Engineer: The target is the transcription modulator YdgT from Atlantibacter, possibly just one domain of it, and the binder is a 79-residue minibinder.

Target sequence: MTVQDYLFKFRKINSLESLEKLFDHLNYSLDESEEIINMYRAADHRRAELVSGGRLFDLGQVPKTVWRFVQ

Starting binder: SRRIARKTEELSALARRDYNGFAAEIKSIIAATKDPEKRDVLEMKLDSVLFNGEAARSGGPEAIRNVKAALQRFVRVAQ

Modelled complex:
């Protein structure tokens, strides 16, 4: 799955708590490096959206100032 | 896996014991990562990992859980 495919899955979730539960499940079940990297990029992107009040950003368009609030 | 878990615990303990050594080790792991896609992800996580490591020095159980979660993610990419 691509970064966009994982982001689509994560966008069905509207709270950080629920996002982290899905992330933990995927992090446990994924073994391949490319899938893990794509999933991590999408999860960080969705974390950025949720800490921005749920504002949606296209991939690569999250403002740099937002990343300071993503853990 | 066990290797990721062991490294996560080692780094978490280092952050609490020697934060400057922890910060240097995190930067060293990034510098040693040759894959450009992995390196990009690790560089994006650097500030968060350092923040969580610093918070774990004086934080309670939640701060310790947070730094371990951040380190597990970091170490898994770096592998």
């Amino acid at each position: 799955m691509t970064v966009q495919d994982y982001l689509f899955k994560f966008r069905k979730i509207n709270s950080l708590e629920s996002l982290e539960k899905l992330f933990d499940h995927l992090n446990y079940s994924l073994d391949e490096s490319e899938e893990i990297i794509n999933m991590y990029r999408a999860a960080d992107h969705r974390r950025a959206e949720l800490v921005s009040g749920g504002r949606l950003f296209d991939l690569g368009q999250v403002p740099k100032t937002v990343w300071r609030f993503v853990q | 896996s066990r290797r990721i878990a062991r490294k996560t615990e080692e780094l978490s303990a280092l952050a609490r014991r020697d934060y400057n050594g922890f910060a240097a080790e995190i930067k060293s792991i990034i510098a040693a990562t040759k894959d450009p896609e992995k390196r990009d992800v690790l560089e994006m996580k650097l500030d968060s990992v350092l923040f969580n490591g610093e918070a774990a020095r004086s934080g309670g159980p939640e701060a310790i859980r947070n730094v371990k979660a951040a380190l597990q993610r970091f170490v898994r990419v770096a592998q």

Where do they meet?

Analyst: On a mostly helical surface of the target. It offers the hydrophobic side chains of F23, I36, I37, Y40 and W67 among polar and charged ones, including E20, N27, R41, D44 and R47, with the chain's end at Q71 nearby. The binder faces it with helices 3 and 4. All the structures and binding effects here are computed predictions, not measurements.

Engineer: Trial 1 pairs S48->E in binder helix 3 with R73->I in helix 4. What happens?

Analyst: A large predicted loss. At the start, binder R73 forms a salt bridge with target E20 and rests against F23 and Y40, while S48 only grazes the target's V70 and Q71. The variant cannot be placed reliably on the target. Isoleucine gives up arginine's charge and reach, but the added glutamate could also be responsible.

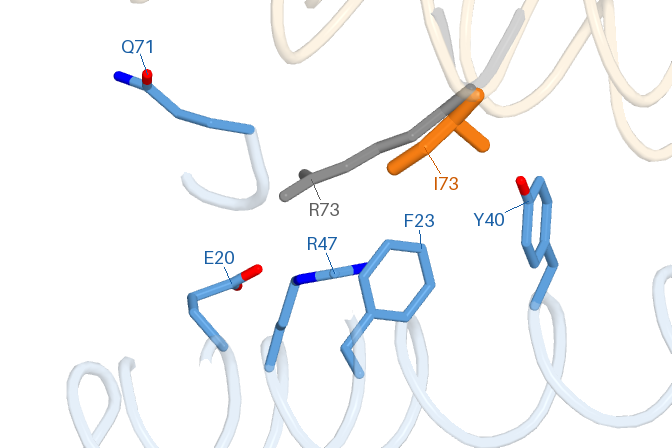
R73->I is overlaid on the earlier pose, with the old side chain gray, the new one orange, and target residues including E20, F23 and Y40 blue. Dashes in these pictures mark polar contacts in a single prediction; the text goes by what most predictions agree on, which may be fewer bonds.

Engineer: What about trial 2, K38->G in helix 3 with R73->Y?

Analyst: That is predicted to diminish binding sharply, and no dependable bound arrangement emerges. Tyrosine might suit the target's aromatic residues, but it cannot replace the salt bridge to E20. Glycine removes the side chain that lies against target I37 and may loosen the helix. Either swap could matter.

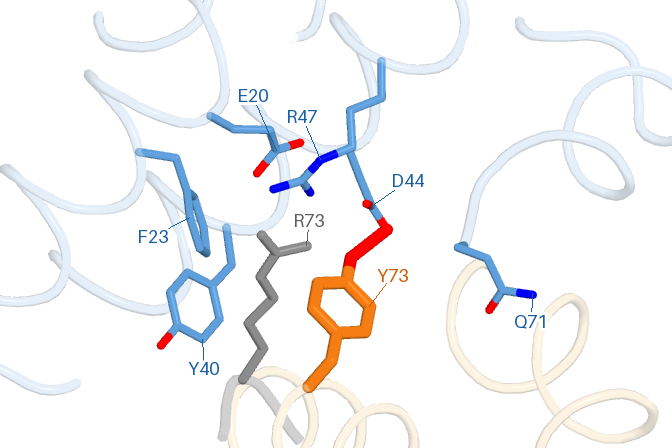
R73->Y is shown with target E20, F23, Y40 and R47.

Engineer: Trial 3 makes one swap in helix 4, R76->I.

Analyst: The predicted loss is large. Binder R76 hydrogen-bonds to the backbone of target N27 and L30, as well as N27's side chain, and leans on I36. With isoleucine, the binder's placement becomes uncertain. A short, branched hydrocarbon cannot donate those bonds, which probably explains it.

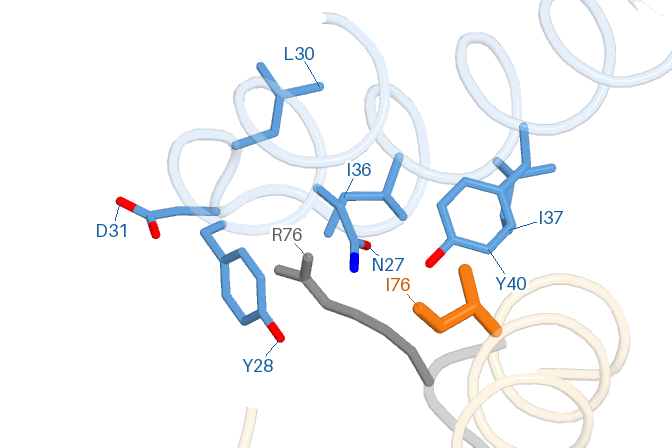
R76->I appears beside target N27, L30 and I36.

Engineer: And K45->V in helix 3, for trial 4?

Analyst: It too is predicted to diminish binding greatly. Binder K45 makes a salt bridge with target D44, though it also sits near the positive R47. Valine removes both the attraction and the possible repulsion, and the complex is no longer well defined. The attraction seems to count for more.

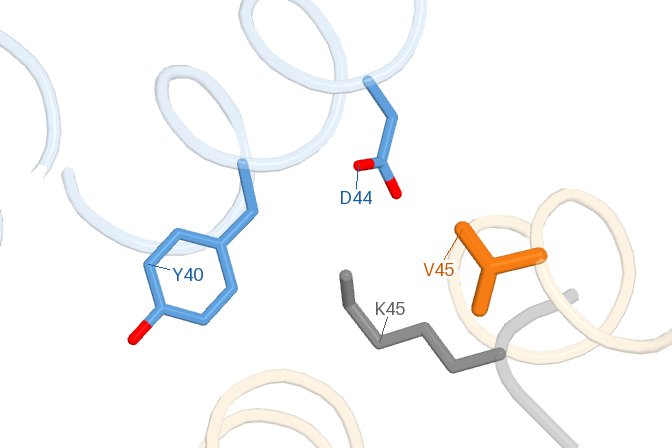
K45->V is shown with target Y40 and D44.

Engineer: Trial 5 combines E37->D in helix 3 and V77->S in helix 4.

Analyst: Together they bring a large predicted loss, with no trustworthy placement. Binder E37 has a backbone hydrogen bond with target R41, and binder V77 sits against target Y40. Aspartate is less favorable in a helix and serine offers little hydrophobic surface, so both are plausible causes. The starting sequence remains the working design.

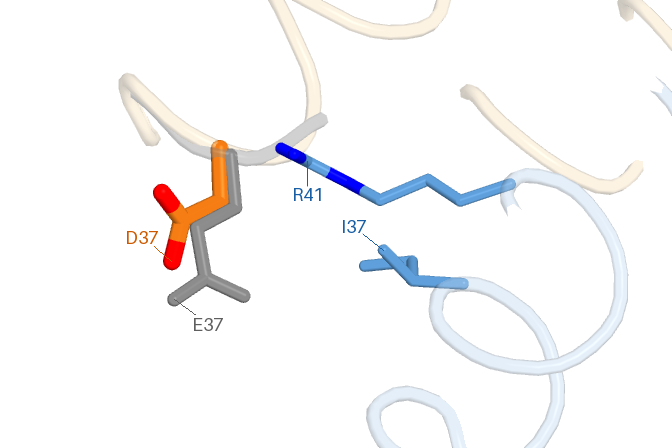
E37->D is overlaid on the earlier pose near target I37 and R41.

Engineer: How does A69->T in helix 4 fare in trial 6?

Analyst: It is predicted to boost binding, and T69 enters the working design. Alanine has no consistent target contact, and threonine only brushes Q71. Elsewhere, binder S48 and R73 gain hydrogen bonds to the backbone of target V70 and Q71 respectively, and R76 meets target Y40, while binder Q72 loses its bond to N27. The benefit may come indirectly, through a small shift in how the binder sits.

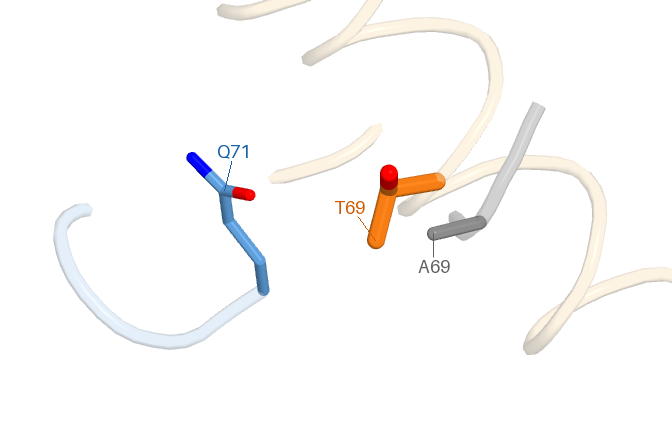
A69->T appears beside target Q71.

Engineer: Trial 7 has E37->L and K45->N.

Analyst: The result is a large predicted loss, and the binding mode is unresolved. Asparagine is short and neutral, so it cannot keep K45's salt bridge to target D44. That fits the valine result, although leucine at binder position 37, beside target R41, may contribute.

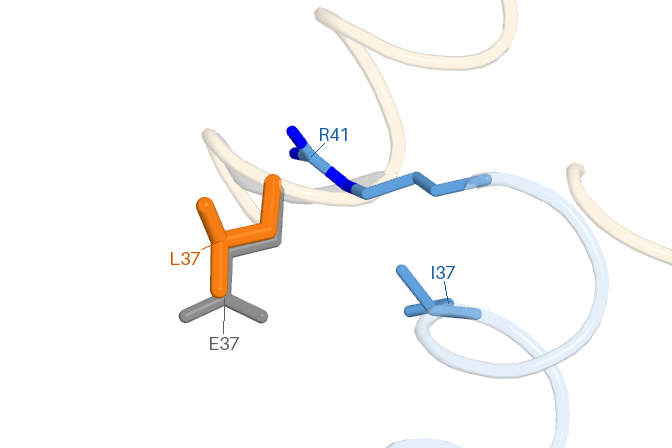
E37->L is overlaid on the earlier pose with target I37 and R41.

Engineer: What do K38->I and, in helix 4, N66->S do in trial 8?

Analyst: They are predicted to diminish binding. Isoleucine touches target I37 as lysine does, and serine, like asparagine, barely reaches target Q71. Such similar contacts do not explain the difference.

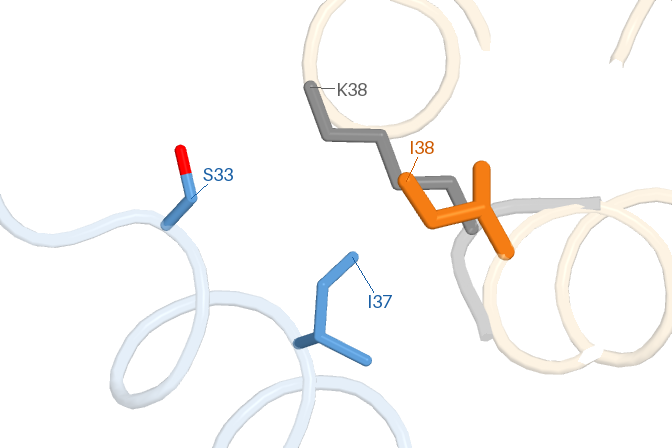
K38->I is shown with target S33 and I37.

Engineer: Trial 9 puts K38->Q together with S48->N.

Analyst: Predicted binding is essentially unchanged, so neither swap is kept. Binder Q38 preserves the contact with target I37. N48 trades serine's hydrogen bond to the target's V70 backbone for one to the R68 backbone, and lies against V70 and Q71. This may be an even exchange, or the swaps may offset each other.

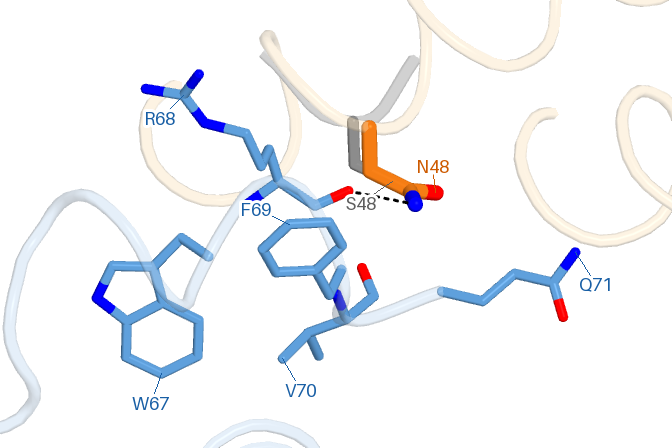
S48->N appears with target R68, V70 and Q71.

Engineer: And S48->F alone, in trial 10?

Analyst: That gives a predicted loss. Phenylalanine rests on target V70 and Q71 but cannot make serine's hydrogen bond, and binder R73 also loses its bond to the Q71 backbone. The end of the target chain appears to favor a polar partner over hydrophobic bulk.

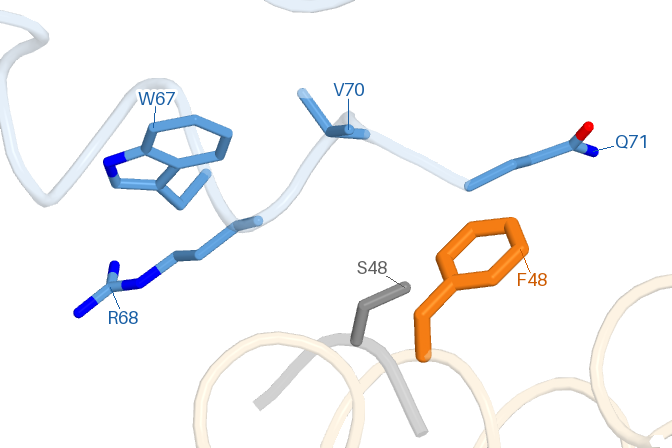
S48->F is shown with target W67, R68, V70 and Q71.

Engineer: Trial 11 is E37->F.

Analyst: This swap is predicted to diminish binding. Glutamate's backbone hydrogen bond with target R41 gives way to a complex too uncertain to read. A backbone bond needs no particular side chain, so the cause is unclear, though a bulky ring may be a poor neighbor for the charged R41.

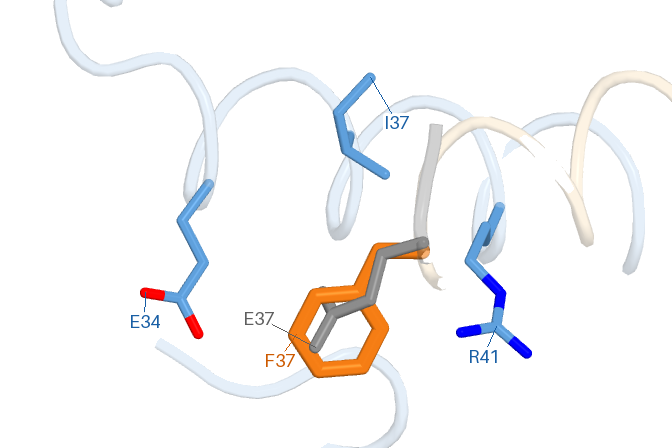
E37->F appears near target E34, I37 and R41.

Engineer: What does R73->L do in trial 12?

Analyst: It produces a large predicted loss. In the working design, R73 pairs with target E20, lies against F23 and bonds to the Q71 backbone. Leucine could supply only the hydrophobic part, and the binder has no reliable position. This swap isolates R73, suggesting that its charge and reach outweigh any repulsion from target R47.

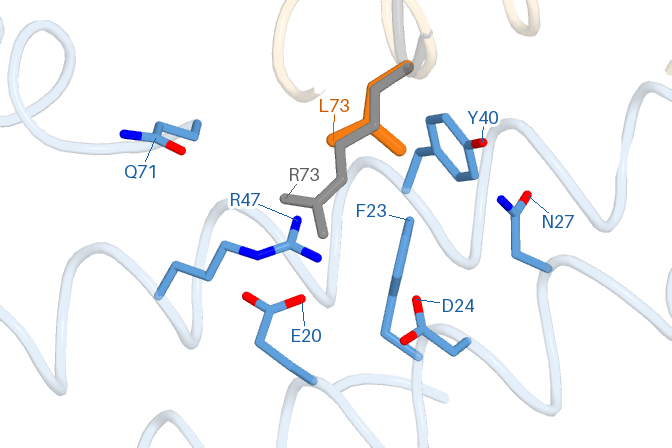
R73->L is overlaid on the earlier pose among target E20, F23, R47 and Q71.

Engineer: Trial 13 tries K45->L.

Analyst: Leucine is predicted to diminish binding severely, again leaving the complex unresolved. It suits a helix better than valine or asparagine does, so poor helix formation is an unlikely common cause. What all three lack is lysine's positive charge for target D44.

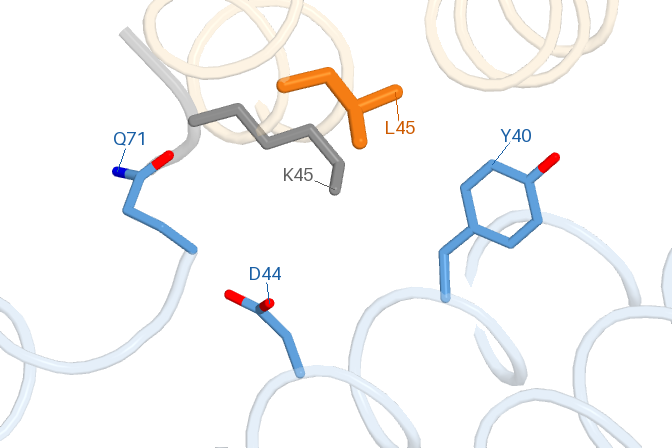
K45->L is shown with target Y40, D44 and Q71.

Engineer: Trial 14 takes K38->I by itself.

Analyst: There is a predicted loss, so this swap is unfavorable even without N66->S. Its contact with target I37 persists, but binder R76 loses touch with target I36. A rigid, branched side chain may seat the helices less well than flexible lysine does.

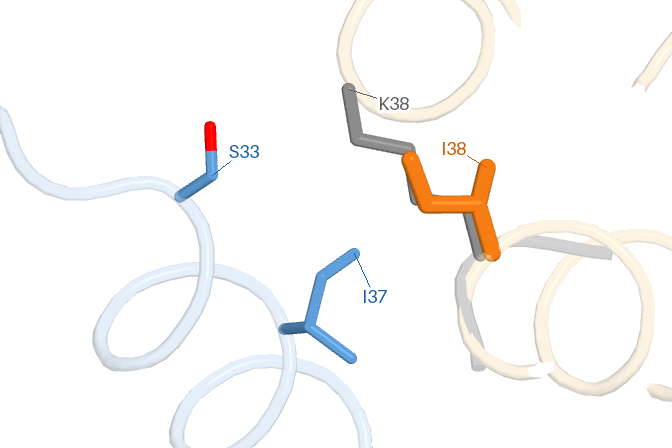
K38->I appears beside target S33 and I37.

Engineer: How about R76->K in trial 15?

Analyst: A large predicted gain, and K76 joins the working design. Lysine keeps the hydrogen bonds to the backbone of target N27 and L30 and the contact with I36. It leaves Y40 and rests against N27's side chain instead of bonding to it. Binder Q72 regains its bond to N27, and binder V41 and K45 now meet Y40. Meanwhile, the backbone-mediated bonds from binder E37, S48 and R73 disappear. The smaller lysine tip may fit the backbone site better, letting helix 3 settle against Y40.

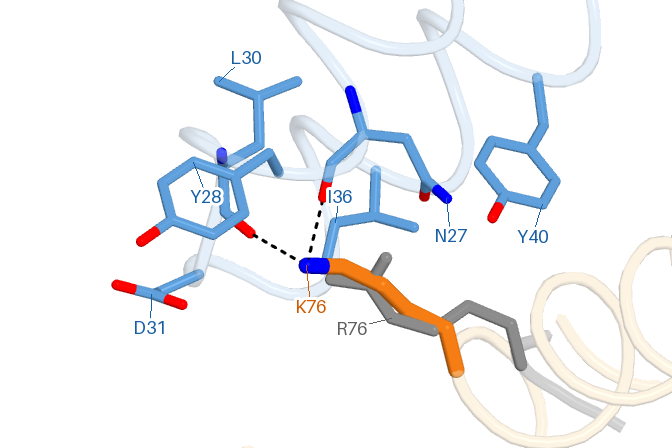
R76->K is shown with target N27, L30, I36 and Y40.

Engineer: Trial 16 combines D35->Y, in the loop before helix 3, with Q72->H in helix 4.

Analyst: The pair is predicted to diminish binding greatly. Tyrosine lies against target I37, which aspartate hardly reaches, but histidine loses the bond to target N27 and finds no steady partner. Binder V41 also leaves Y40, and K76 loses its bond to the L30 backbone, although S48 regains its bond to V70. Disruption around target N27 is a plausible cause, but neither swap is tested alone.

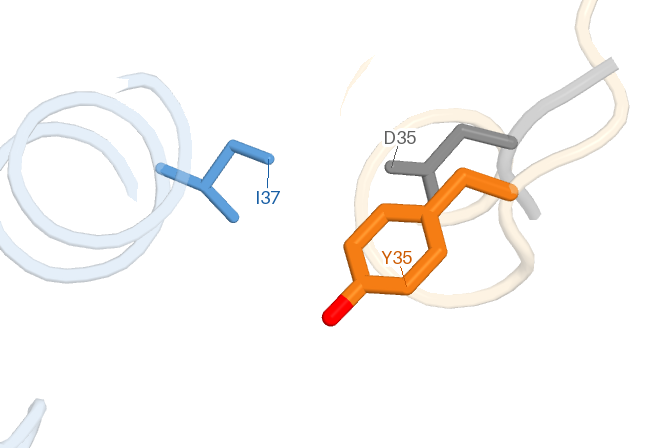
D35->Y appears beside target I37.

Engineer: Trial 17 pairs E37->N with S48->Q.

Analyst: They yield a predicted gain, and both go into the working design. By now binder E37 merely rests against target R41, whereas N37 adds backbone and side-chain hydrogen bonds with it and touches I37. Binder Q48 keeps serine's contact with target Q71 and bonds to its backbone, perhaps thanks to its greater length. Either swap, or both, could supply the benefit.

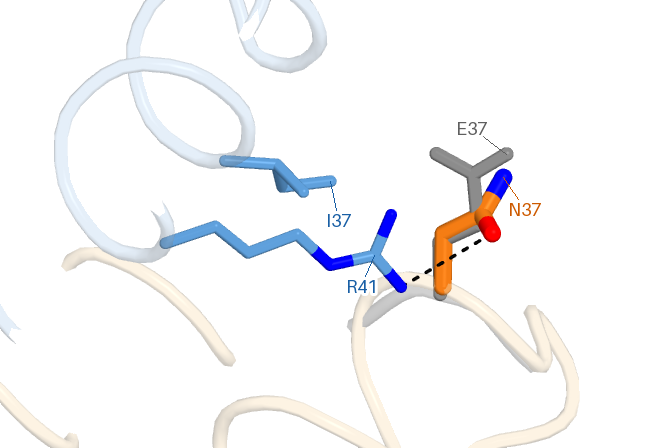
E37->N is shown with target I37 and R41.

Engineer: What comes of K76->L in trial 18?

Analyst: A large predicted loss, with no convincing bound structure. Leucine might still meet target I36, but it cannot replace lysine's hydrogen bonds to the N27 and L30 backbone. Together with the isoleucine result, this suggests the position needs a long, positively charged donor.

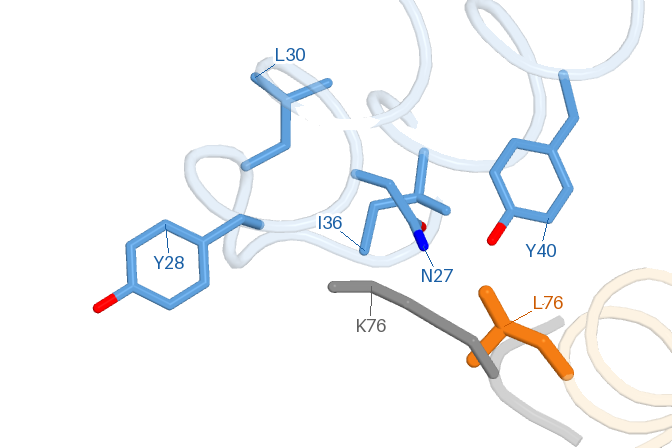
K76->L appears with target N27, L30 and I36.

Engineer: Trial 19 makes K45->R and Q48->A.

Analyst: These are predicted to diminish binding, and neither is kept. Arginine retains lysine's salt bridge to target D44, its contact with Y40 and its closeness to R47. Alanine loses the bond to target Q71 and scarcely touches it. The contacts point toward position 48, but a cost from arginine cannot be excluded.

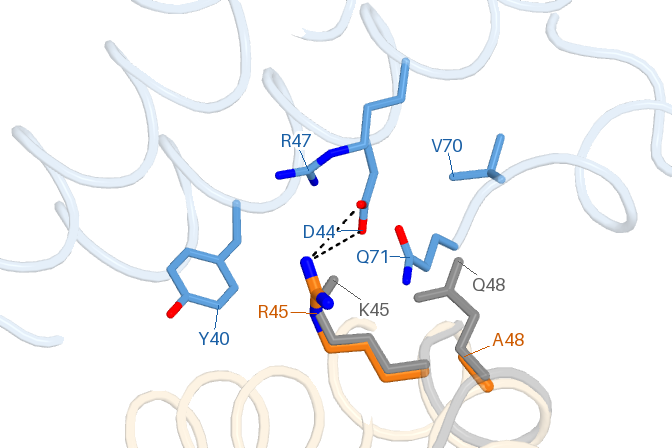
K45->R and Q48->A are shown with target Y40, D44, R47, V70 and Q71.

Engineer: Which variant ranks highest overall?

Analyst: The working design from trial 17, carrying E37->N, S48->Q, A69->T and R76->K. It shows a large predicted gain over the start, and its interface is modelled with confidence.

Its sequence: SRRIARKTEELSALARRDYNGFAAEIKSIIAATKDPNKRDVLEMKLDQVLFNGEAARSGGPEAIRNVKTALQRFVKVAQ

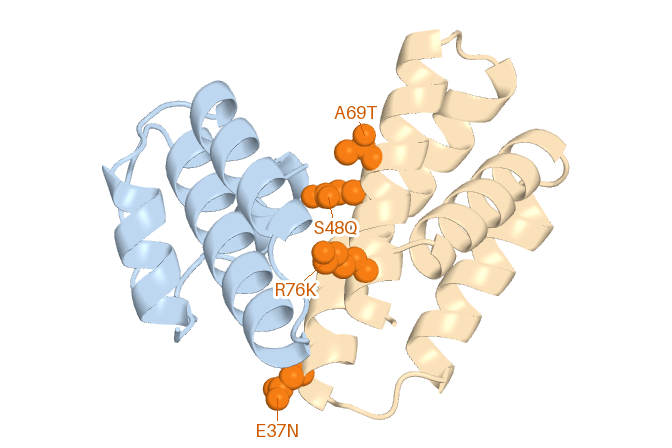
The whole final complex has the target in pale blue and the binder in pale orange, with side chains that differ from the start as orange spheres.

Engineer: So what does this target want from a binder?

Analyst: The predictions favor long, positive side chains at three binder positions. K45 pairs with target D44, R73 pairs with E20 and, in the final design, D24, and position 76 bonds to the backbone of N27 and L30, where lysine does much better than arginine. Hydrophobic swaps at any of these bring large predicted losses, even with target F23, I36 or Y40 alongside.

Around them, the predictions favor neutral hydrogen-bonding groups: binder N37 for target R41, Q48 for target Q71, and Q72 for target N27, though the evidence for each comes from paired swaps. Threonine is preferred to alanine at binder position 69, apparently indirectly. Phenylalanine at 37 or 48 and isoleucine at 38 are best avoided.

The modelled interface also has binder V41 and V77 against target Y40, M44 against W67, and D40 paired with R41, but no trial isolates their contributions. Overall, the favored binder covers the target's aromatic residues while keeping flexible side chains that reach its acids and exposed backbone.